# Designing a minibinder against a DUF3368 protein

How does a small helical protein cover a surface where greasy and charged side chains lie side by side? Burying nonpolar groups generally pays, but stripping water from a charge or a backbone amide costs energy unless a new partner takes its place. This site, on a DUF3368 domain-containing protein from the Terrabacteria group, poses that problem across helices, strands and loops.

Target sequence: MIIVSNTSPINYLILIGYIHLLPELFQQIIIPKTVYRELSDASAPSPVQNWIATPPDWLKIQPVNQPSDTILDLLDPGERAAIILAQEINADLLLLDDMKARRTATERGFAITGILGILDQAATMKLIDLPVAVQSLQNTSFWASDNLFQKLLDKHSYF

Starting minibinder, 63 residues: NDAEQIARAKKLVKELIDEARANGEKPSAKEITAEVMEKVAEDPDDEFFMPQAIFMIFLQLAQ

Predicted structure:
């Protein structure tokens, strides 16, 4: 299986202490070099910079060789690179959180998930304390509506 | 409803895998996930949760 991730799911899973979910659910994740640079950047959170300085074996970093286009140019650089890489290697799944990026990838025929879908699946598999994970995520800069967070908790009988 | 929705998704994934193999094709995770999502989604918020669940069903059944 070929799974490509953008910056956002990796950044926030590191910040909330659940980055181990990626190899548990997916075995291997591929990121564009652009995403690697964003995680390494001096403006990234210190825990994220520290983590990516010694990338784990299950995280593969690949260059993007194909050019962008006018639709992809509307996206952030990491999102653009993730979609281009997914097209180049015919990815089976994309990890994206931004609604515009998700919509663009869906229109290009890709299956999409994000951090909320990862937490939902992990809760189904009883790998996490979902209320704790949700609270940790809400304490970051990650944005989702209160309704969406409550729906996630309700799916697993939490309030 | 989640259990009913997941059961429908699992049935559809299996059918699409079997159909691809009957046509001499390798089942496509992205095509099957997208098609099942289109058929089982009932709520706008399903886009955040169902694609992951369907993808994991595919991985289990395609082995």
């Amino acid at each position: 299986m070929i799974i490509v991730s953008n910056t956002s799911p990796i950044n926030y899973l590191i910040l909330i202490g659940y980055i181990h979910l990626l190899p548990e659910l997916f075995q291997q994740i591929i990121i564009p070099k652009t995403v690697y640079r964003e995680l390494s950047d001096a403006s990234a959170p210190s825990p994220v910079q520290n983590w990516i300085a010694t990338p784990p074996d299950w995280l593969k970093i690949q260059p993007v060789n194909q050019p962008s286009d006018t639709i992809l140019d509307l996206l952030d650089p990491g999102e653009r690179a993730a979609i281009i890489l997914a097209q180049e290697i015919n990815a089976d799944l994309l990890l994206l959180d931004d609604m515009k990026a998700r919509r663009t990838a869906t229109e290009r025929g890709f299956a999409i998930t994000g951090i909320l879908g990862i937490l939902d699946q992990a809760a189904t598999m009883k790998l996490i304390d979902l209320p704790v994970a949700v609270q940790s995520l809400q304490n970051t800069s990650f944005w989702a509506s209160d309704n969406l967070f409550q729906k996630l908790l309700d799916k697993h009988s939490y309030f | 409803n989640d259990a009913e929705q997941i059961a429908r998704a699992k049935k559809l994934v299996k059918e699409l895998i079997d159909e691809a193999r009957a046509n001499g094709e390798k089942p496509s995770a992205k095509e099957i996930t997208a098609e099942v999502m289109e058929k089982v989604a009932e709520d706008p918020d399903d886009e955040f949760f169902m694609p992951q669940a369907i993808f994991m069903i595919f991985l289990q059944l395609a082995q």

All structures and effects on binding here are computed rather than measured. The binder meets the target mainly through helix 3, with further contacts from helices 1 and 2 and a loop. Each variant is built on and compared with the reference, the best design so far. Changes always refer to binder residues.

Variant 1. The thing to know about F48L is that it is predicted to weaken the interaction. In the reference, binder F48 on helix 3 rests against target M99, R102 and L148, while its backbone hydrogen-bonds to that of target G117. The variant cannot be placed reliably on the target, so its contacts are unknown. Leucine is still nonpolar, which suggests that the size or flat face of the ring matters. F48 stays.

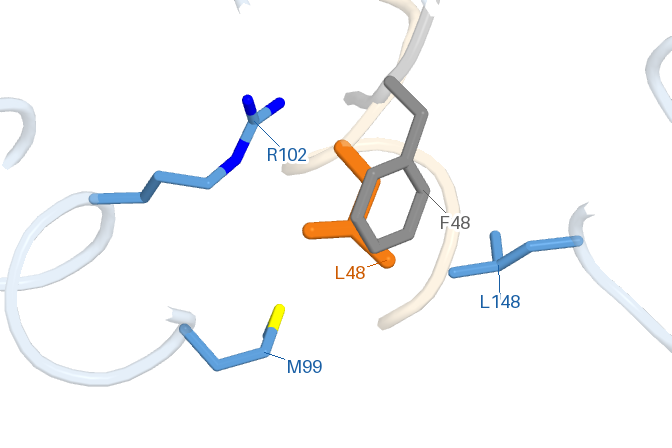
F48L beside target M99, R102 and L148, with the old side chain in gray, the new one in orange and target residues in blue. Here and below, any dashes link polar atoms that lie close in one sampled model; the text goes by what most predictions agree on, which may be fewer bonds.

Variant 2. F49Y+F55W is unfavorable for predicted binding. Both positions are on helix 3: binder F49 lies among target L116, D120, L148, L152 and K155, and binder F55 among target M1, I3, F26, D92 and L93. No dependable bound structure emerges. Burying a hydroxyl among leucines could be costly, as could fitting in a larger indole, but the two effects cannot be separated. Neither change is kept.

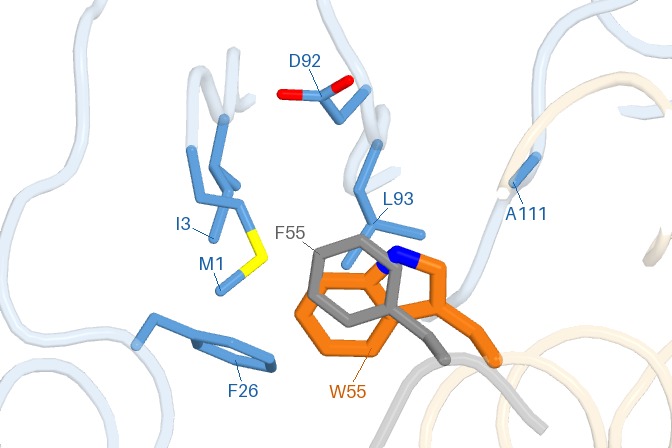
F55W among target M1, I3, F26, D92, L93 and A111.

Variant 3. For F49I, the direction of predicted binding is downward. The ring of binder F49 reaches target L116, L148 and L152, whereas the variant's placement is uncertain. Isoleucine is shorter and branches next to the backbone, so it probably fills that space less well despite being hydrophobic. The reference stands.

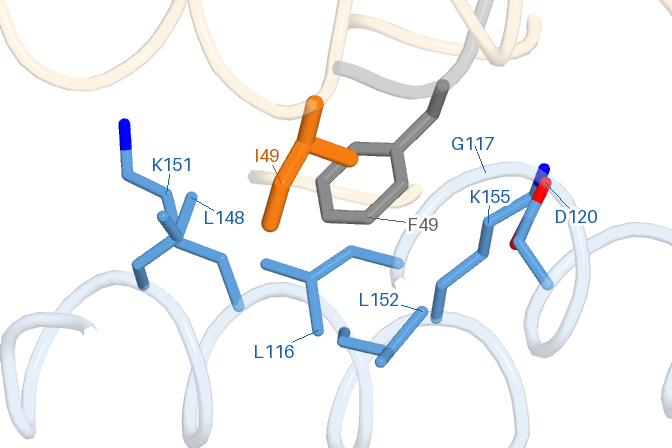
F49I with target L116, D120, L148, L152 and K155 nearby.

Variant 4. Our model estimates that D45L+A53T diminishes binding. On helix 3, binder D45 lies against target L148 and forms a salt bridge with target K151, while binder A53 only grazes target Q121. The new contacts cannot be trusted. Leucine may be a poor substitute for a polar group beside a lysine, and threonine suits helices less well than alanine, so either could be responsible. Both are dropped.

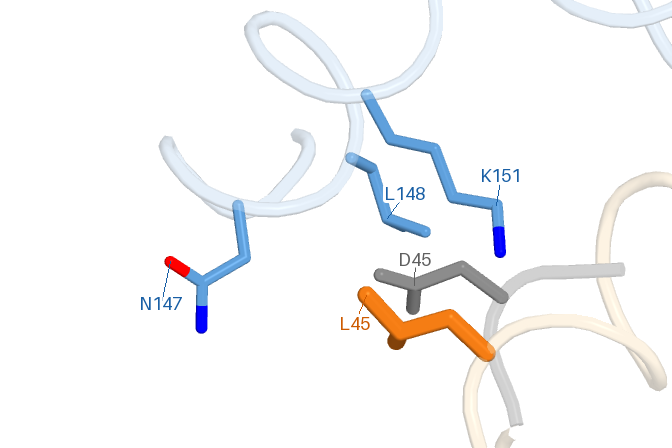
D45L next to target N147, L148 and K151.

Variant 5. F55L is expected to weaken the interaction with the target. Binder F55 spans a largely nonpolar patch that includes target M1, I3, F26 and L93, and with leucine there the complex is poorly defined. A smaller aliphatic side chain plausibly cannot cover the same breadth. F55 is retained.

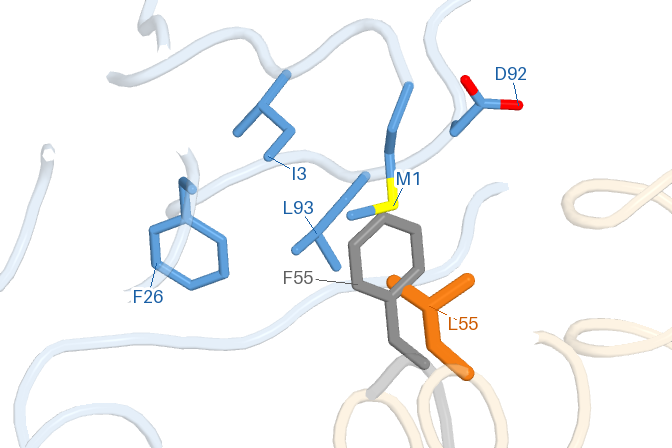
F55L facing target M1, I3, F26, D92 and L93.

Variant 6. F48S+M56R is computed to be unfavorable for binding. Serine removes the ring that meets target M99, R102 and L148, and arginine adds a charge where binder M56, also on helix 3, leans on target Q121. The variant has no clear docking arrangement. Losing the ring would fit the F48L result, but the share due to M56R is unknown. The reference is unchanged.

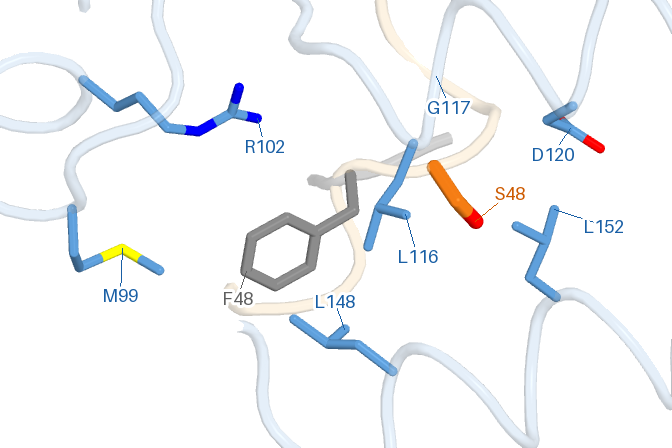
F48S with surrounding target residues, including M99, R102, G117 and L148.

Variant 7. With E47Y+F48A, modelled binding moves downward. Binder E47 on helix 3 hydrogen-bonds to target R102 through the backbone, which a different side chain could in principle preserve, though the variant's structure is too uncertain to check. Alanine leaves only a methyl group in place of the neighboring ring. That is a plausible cause, without clearing E47Y. Neither goes forward.

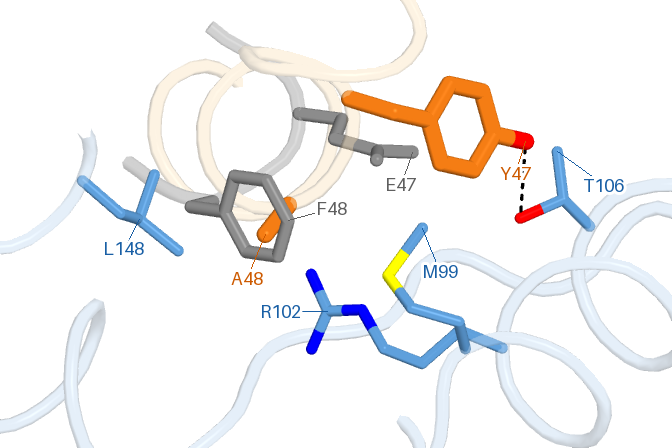
E47Y+F48A near target M99, R102, T106 and L148.

Variant 8. Our model estimates that L59K boosts binding. Near the end of helix 3, binder L59 makes a nonpolar contact with target M1. Lysine instead hydrogen-bonds to target Q27 and the backbone of target L25. Its long, flexible chain ends in a hydrogen-bond donor, which appears to suit this edge of the site better than a greasy tip. This variant becomes the reference.

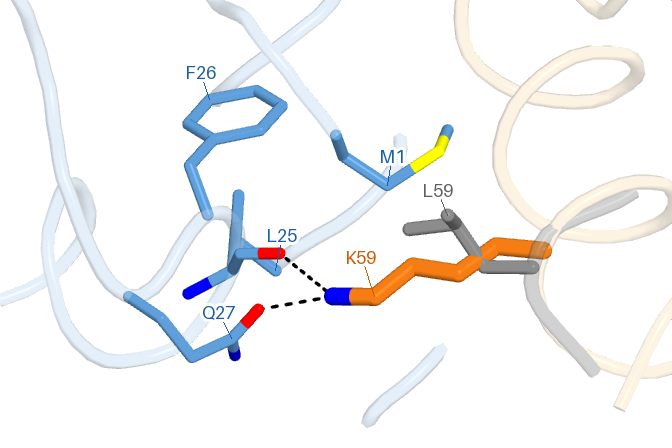
L59K alongside target M1, L25, F26 and Q27.

Variant 9. The thing to know about D2N is that it leaves the predicted interaction about where it was. Binder D2 on helix 1 forms a salt bridge with target K155, and asparagine makes a hydrogen bond to the same lysine. A neutral polar partner seems sufficient, perhaps because water screens the charge pair. The reference keeps D2.

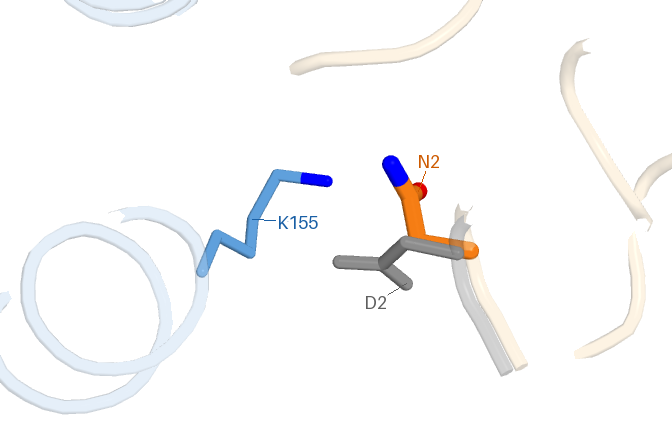
D2N opposite target K155.

Variant 10. D2V+F55A is strongly unfavorable for predicted binding. Valine cannot pair with target K155 as binder D2 does, and alanine gives up the ring lying over target M1, I3, F26 and L93. No reliable complex is obtained. Since even F55L fares worse, uncovering that patch probably contributes, although D2V may add to the damage. Both are discarded.

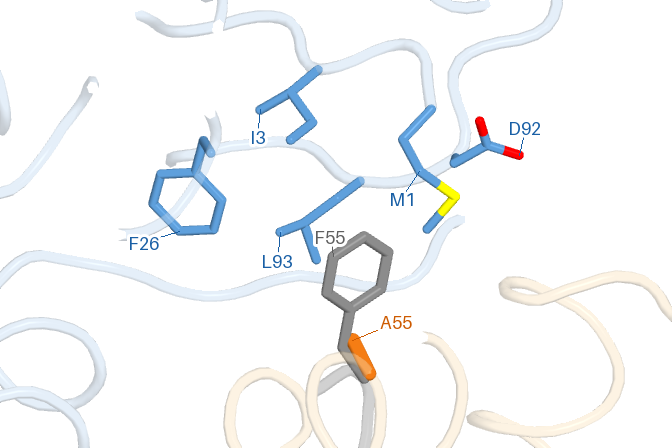
F55A, with the variant overlaid on the reference's bound position, beside target M1, I3, F26, D92 and L93.

Variant 11. For R21K+T33V, computed binding falls steeply. Binder R21 on helix 1 has no lasting contact with the target, and binder T33 on helix 2 touches target A111. The variant's binding geometry is unresolved, and these sparse contacts do not explain so large a loss from conservative changes. The reference holds.

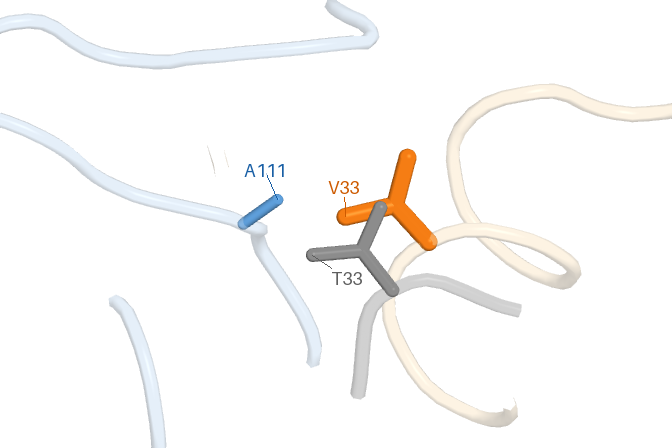
T33V next to target A111.

Variant 12. Our model estimates that A34L+A53R greatly boosts binding. Binder A34 on helix 2 makes no consistent contact, whereas leucine reaches the target loop at G109, F110 and A111. On helix 3, arginine replaces a glancing contact with target Q121 by a salt bridge to target D120, though it also approaches the like charge of target K155. Both longer side chains engage surface that alanine leaves unused, so neither can take sole credit. The pair joins L59K in the new reference.

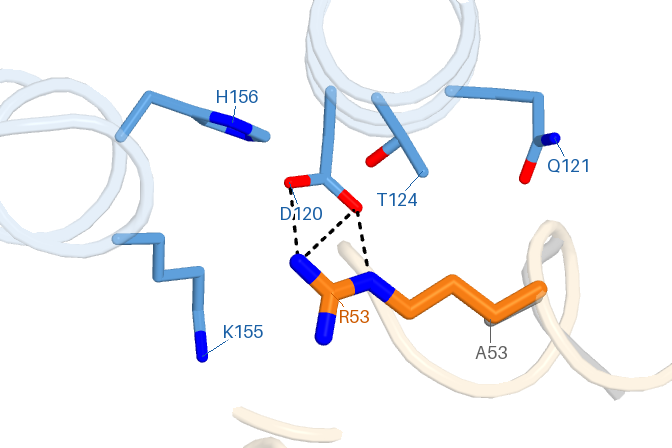
A53R among target D120, Q121, T124, K155 and H156.

Variant 13. F49R+Q52Y is predicted to weaken the interaction severely. Binder F49 covers target L116, L148 and L152. Binder Q52, a turn along helix 3, fits against target F26, T113, G117 and Q121 and hydrogen-bonds to that threonine. With no credible structure for the variant, we can only infer that a charge among leucines, a bulky ring at position 52, or both disrupt the fit. Neither is adopted.

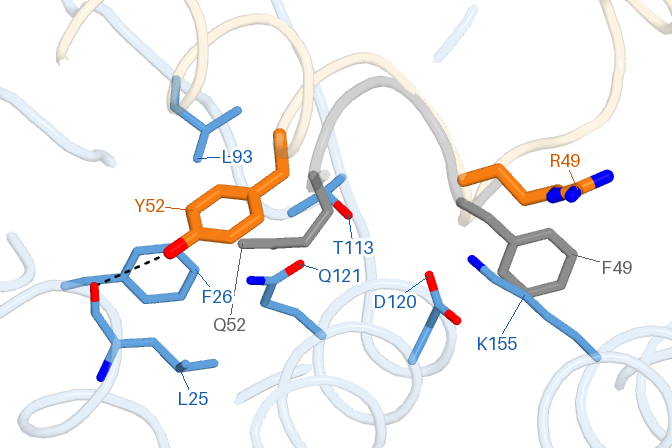
F49R+Q52Y with target residues including F26, T113, D120, Q121 and K155.

Variant 14. L34N+Q52L is favorable for modelled binding. Binder N34 keeps the contact with target A111 and replaces leucine's other packing with hydrogen bonds to the backbone of target G109 and F110. Binder L52 loses the hydrogen bond to target T113 but still touches target F26, T113 and Q121, and meets target I118 in place of G117. Elsewhere, binder E47 gains a salt bridge with target R102, and binder K30 shifts its packing from target D92 to F110. Binder A29 and F55 lose touch with target M1 and F26, respectively. An amide facing loop backbone and a leucine facing nonpolar neighbors both make chemical sense, but their contributions are not isolated. Both enter the reference.

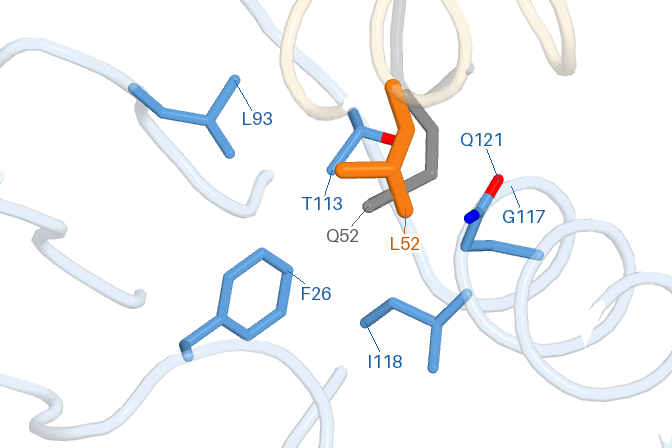
Q52L surrounded by target F26, L93, T113, G117, I118 and Q121.

Variant 15. With D45H, predicted binding shows no clear shift. Histidine remains against target L148 and K151, trading the salt bridge with that lysine for a hydrogen bond to target N147. The salt bridge between binder E47 and target R102 also disappears. These charge pairs seem dispensable here, or else the new bond compensates for them. D45 stays.

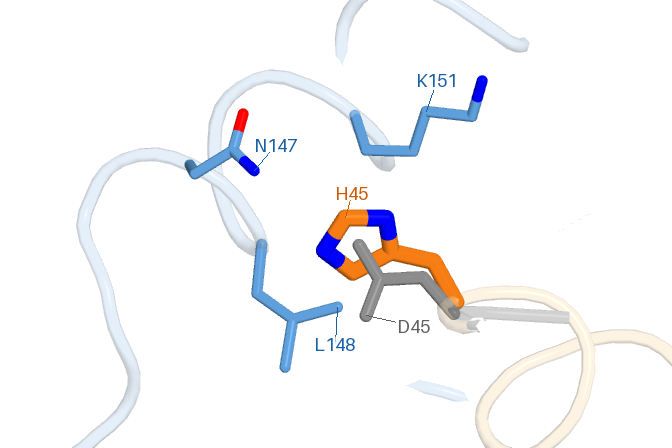
D45H beside target N147, L148 and K151.

Variant 16. Our model estimates that F48Y leaves binding essentially unchanged. Tyrosine preserves the contacts with target M99, R102 and L148 and the backbone hydrogen bond to target G117. Set beside the leucine, serine and alanine variants, this suggests that the aromatic ring is what counts and that a hydroxyl is tolerated. The reference keeps F48.

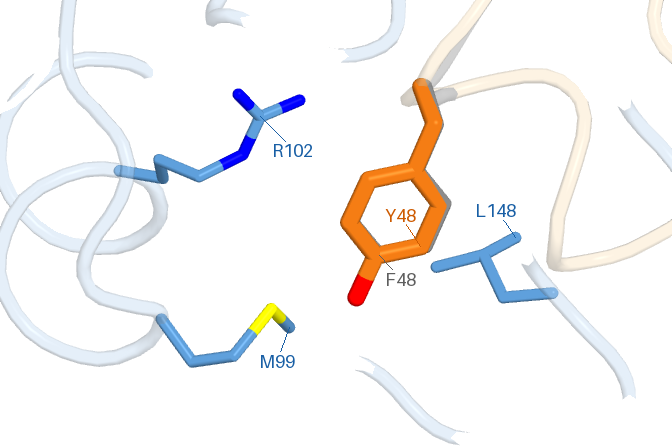
F48Y against target M99, R102 and L148.

Variant 17. K30T is expected to leave the strength of the interaction much as it is. Binder K30 on helix 2 hydrogen-bonds to target N90, while threonine bonds to the backbone of target D92, and both touch target F110. Binder A29 regains contact with target M1, but binder N34 loses its bond to the backbone of target F110. Gains and losses appear to cancel, and K30 remains.

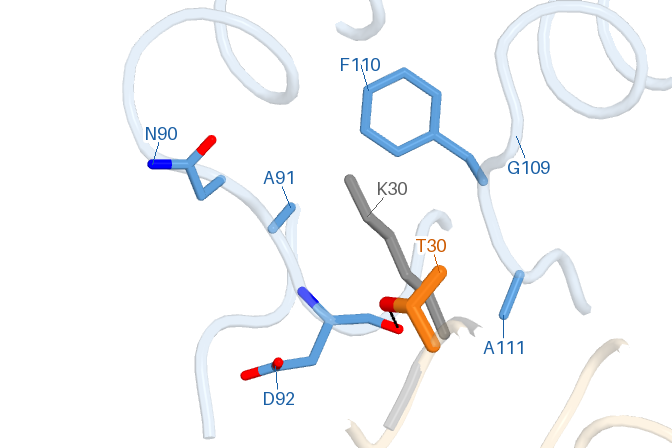
K30T near target N90, A91, D92, G109, F110 and A111.

The best design in the series is variant 14, which carries A34N+Q52L+A53R+L59K relative to the start. It is predicted to bind far better than the starting design, and its interface is modelled with confidence.

Final sequence: NDAEQIARAKKLVKELIDEARANGEKPSAKEITNEVMEKVAEDPDDEFFMPLRIFMIFKQLAQ

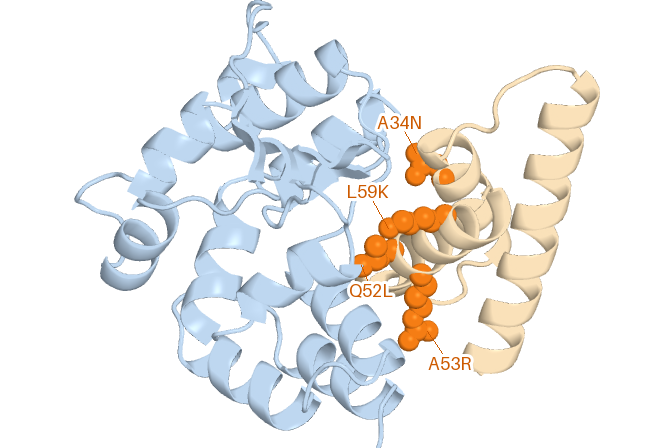
The whole final complex, with the target in pale blue, the binder in pale orange and side chains that differ from the start as orange spheres.

The predictions favor a binder with an aromatic core on helix 3. That means phenylalanine or tyrosine at position 48 against target M99, R102 and L148, phenylalanine at 49 against target L116, L148 and L152, and phenylalanine at 55 over target M1, I3 and L93.

Around that core, they favor lysine at binder position 59, within reach of the backbone of target L25. They also favor leucine at 52 beside target F26 and I118, arginine at 53 opposite target D120, and a side chain at 34, such as asparagine, that engages the target loop from G109 to A111. The evidence for these last three comes from paired changes. Binder positions 2, 30 and 45 each accept another polar residue that keeps a hydrogen bond to the target.

The clearest thing to avoid is replacing a core ring with a smaller side chain, since even a hydrophobic one lowers predicted binding. The predictions also disfavor F49Y+F55W, F49R+Q52Y, D45L+A53T and the seemingly mild R21K+T33V, without showing which member of each pair is responsible.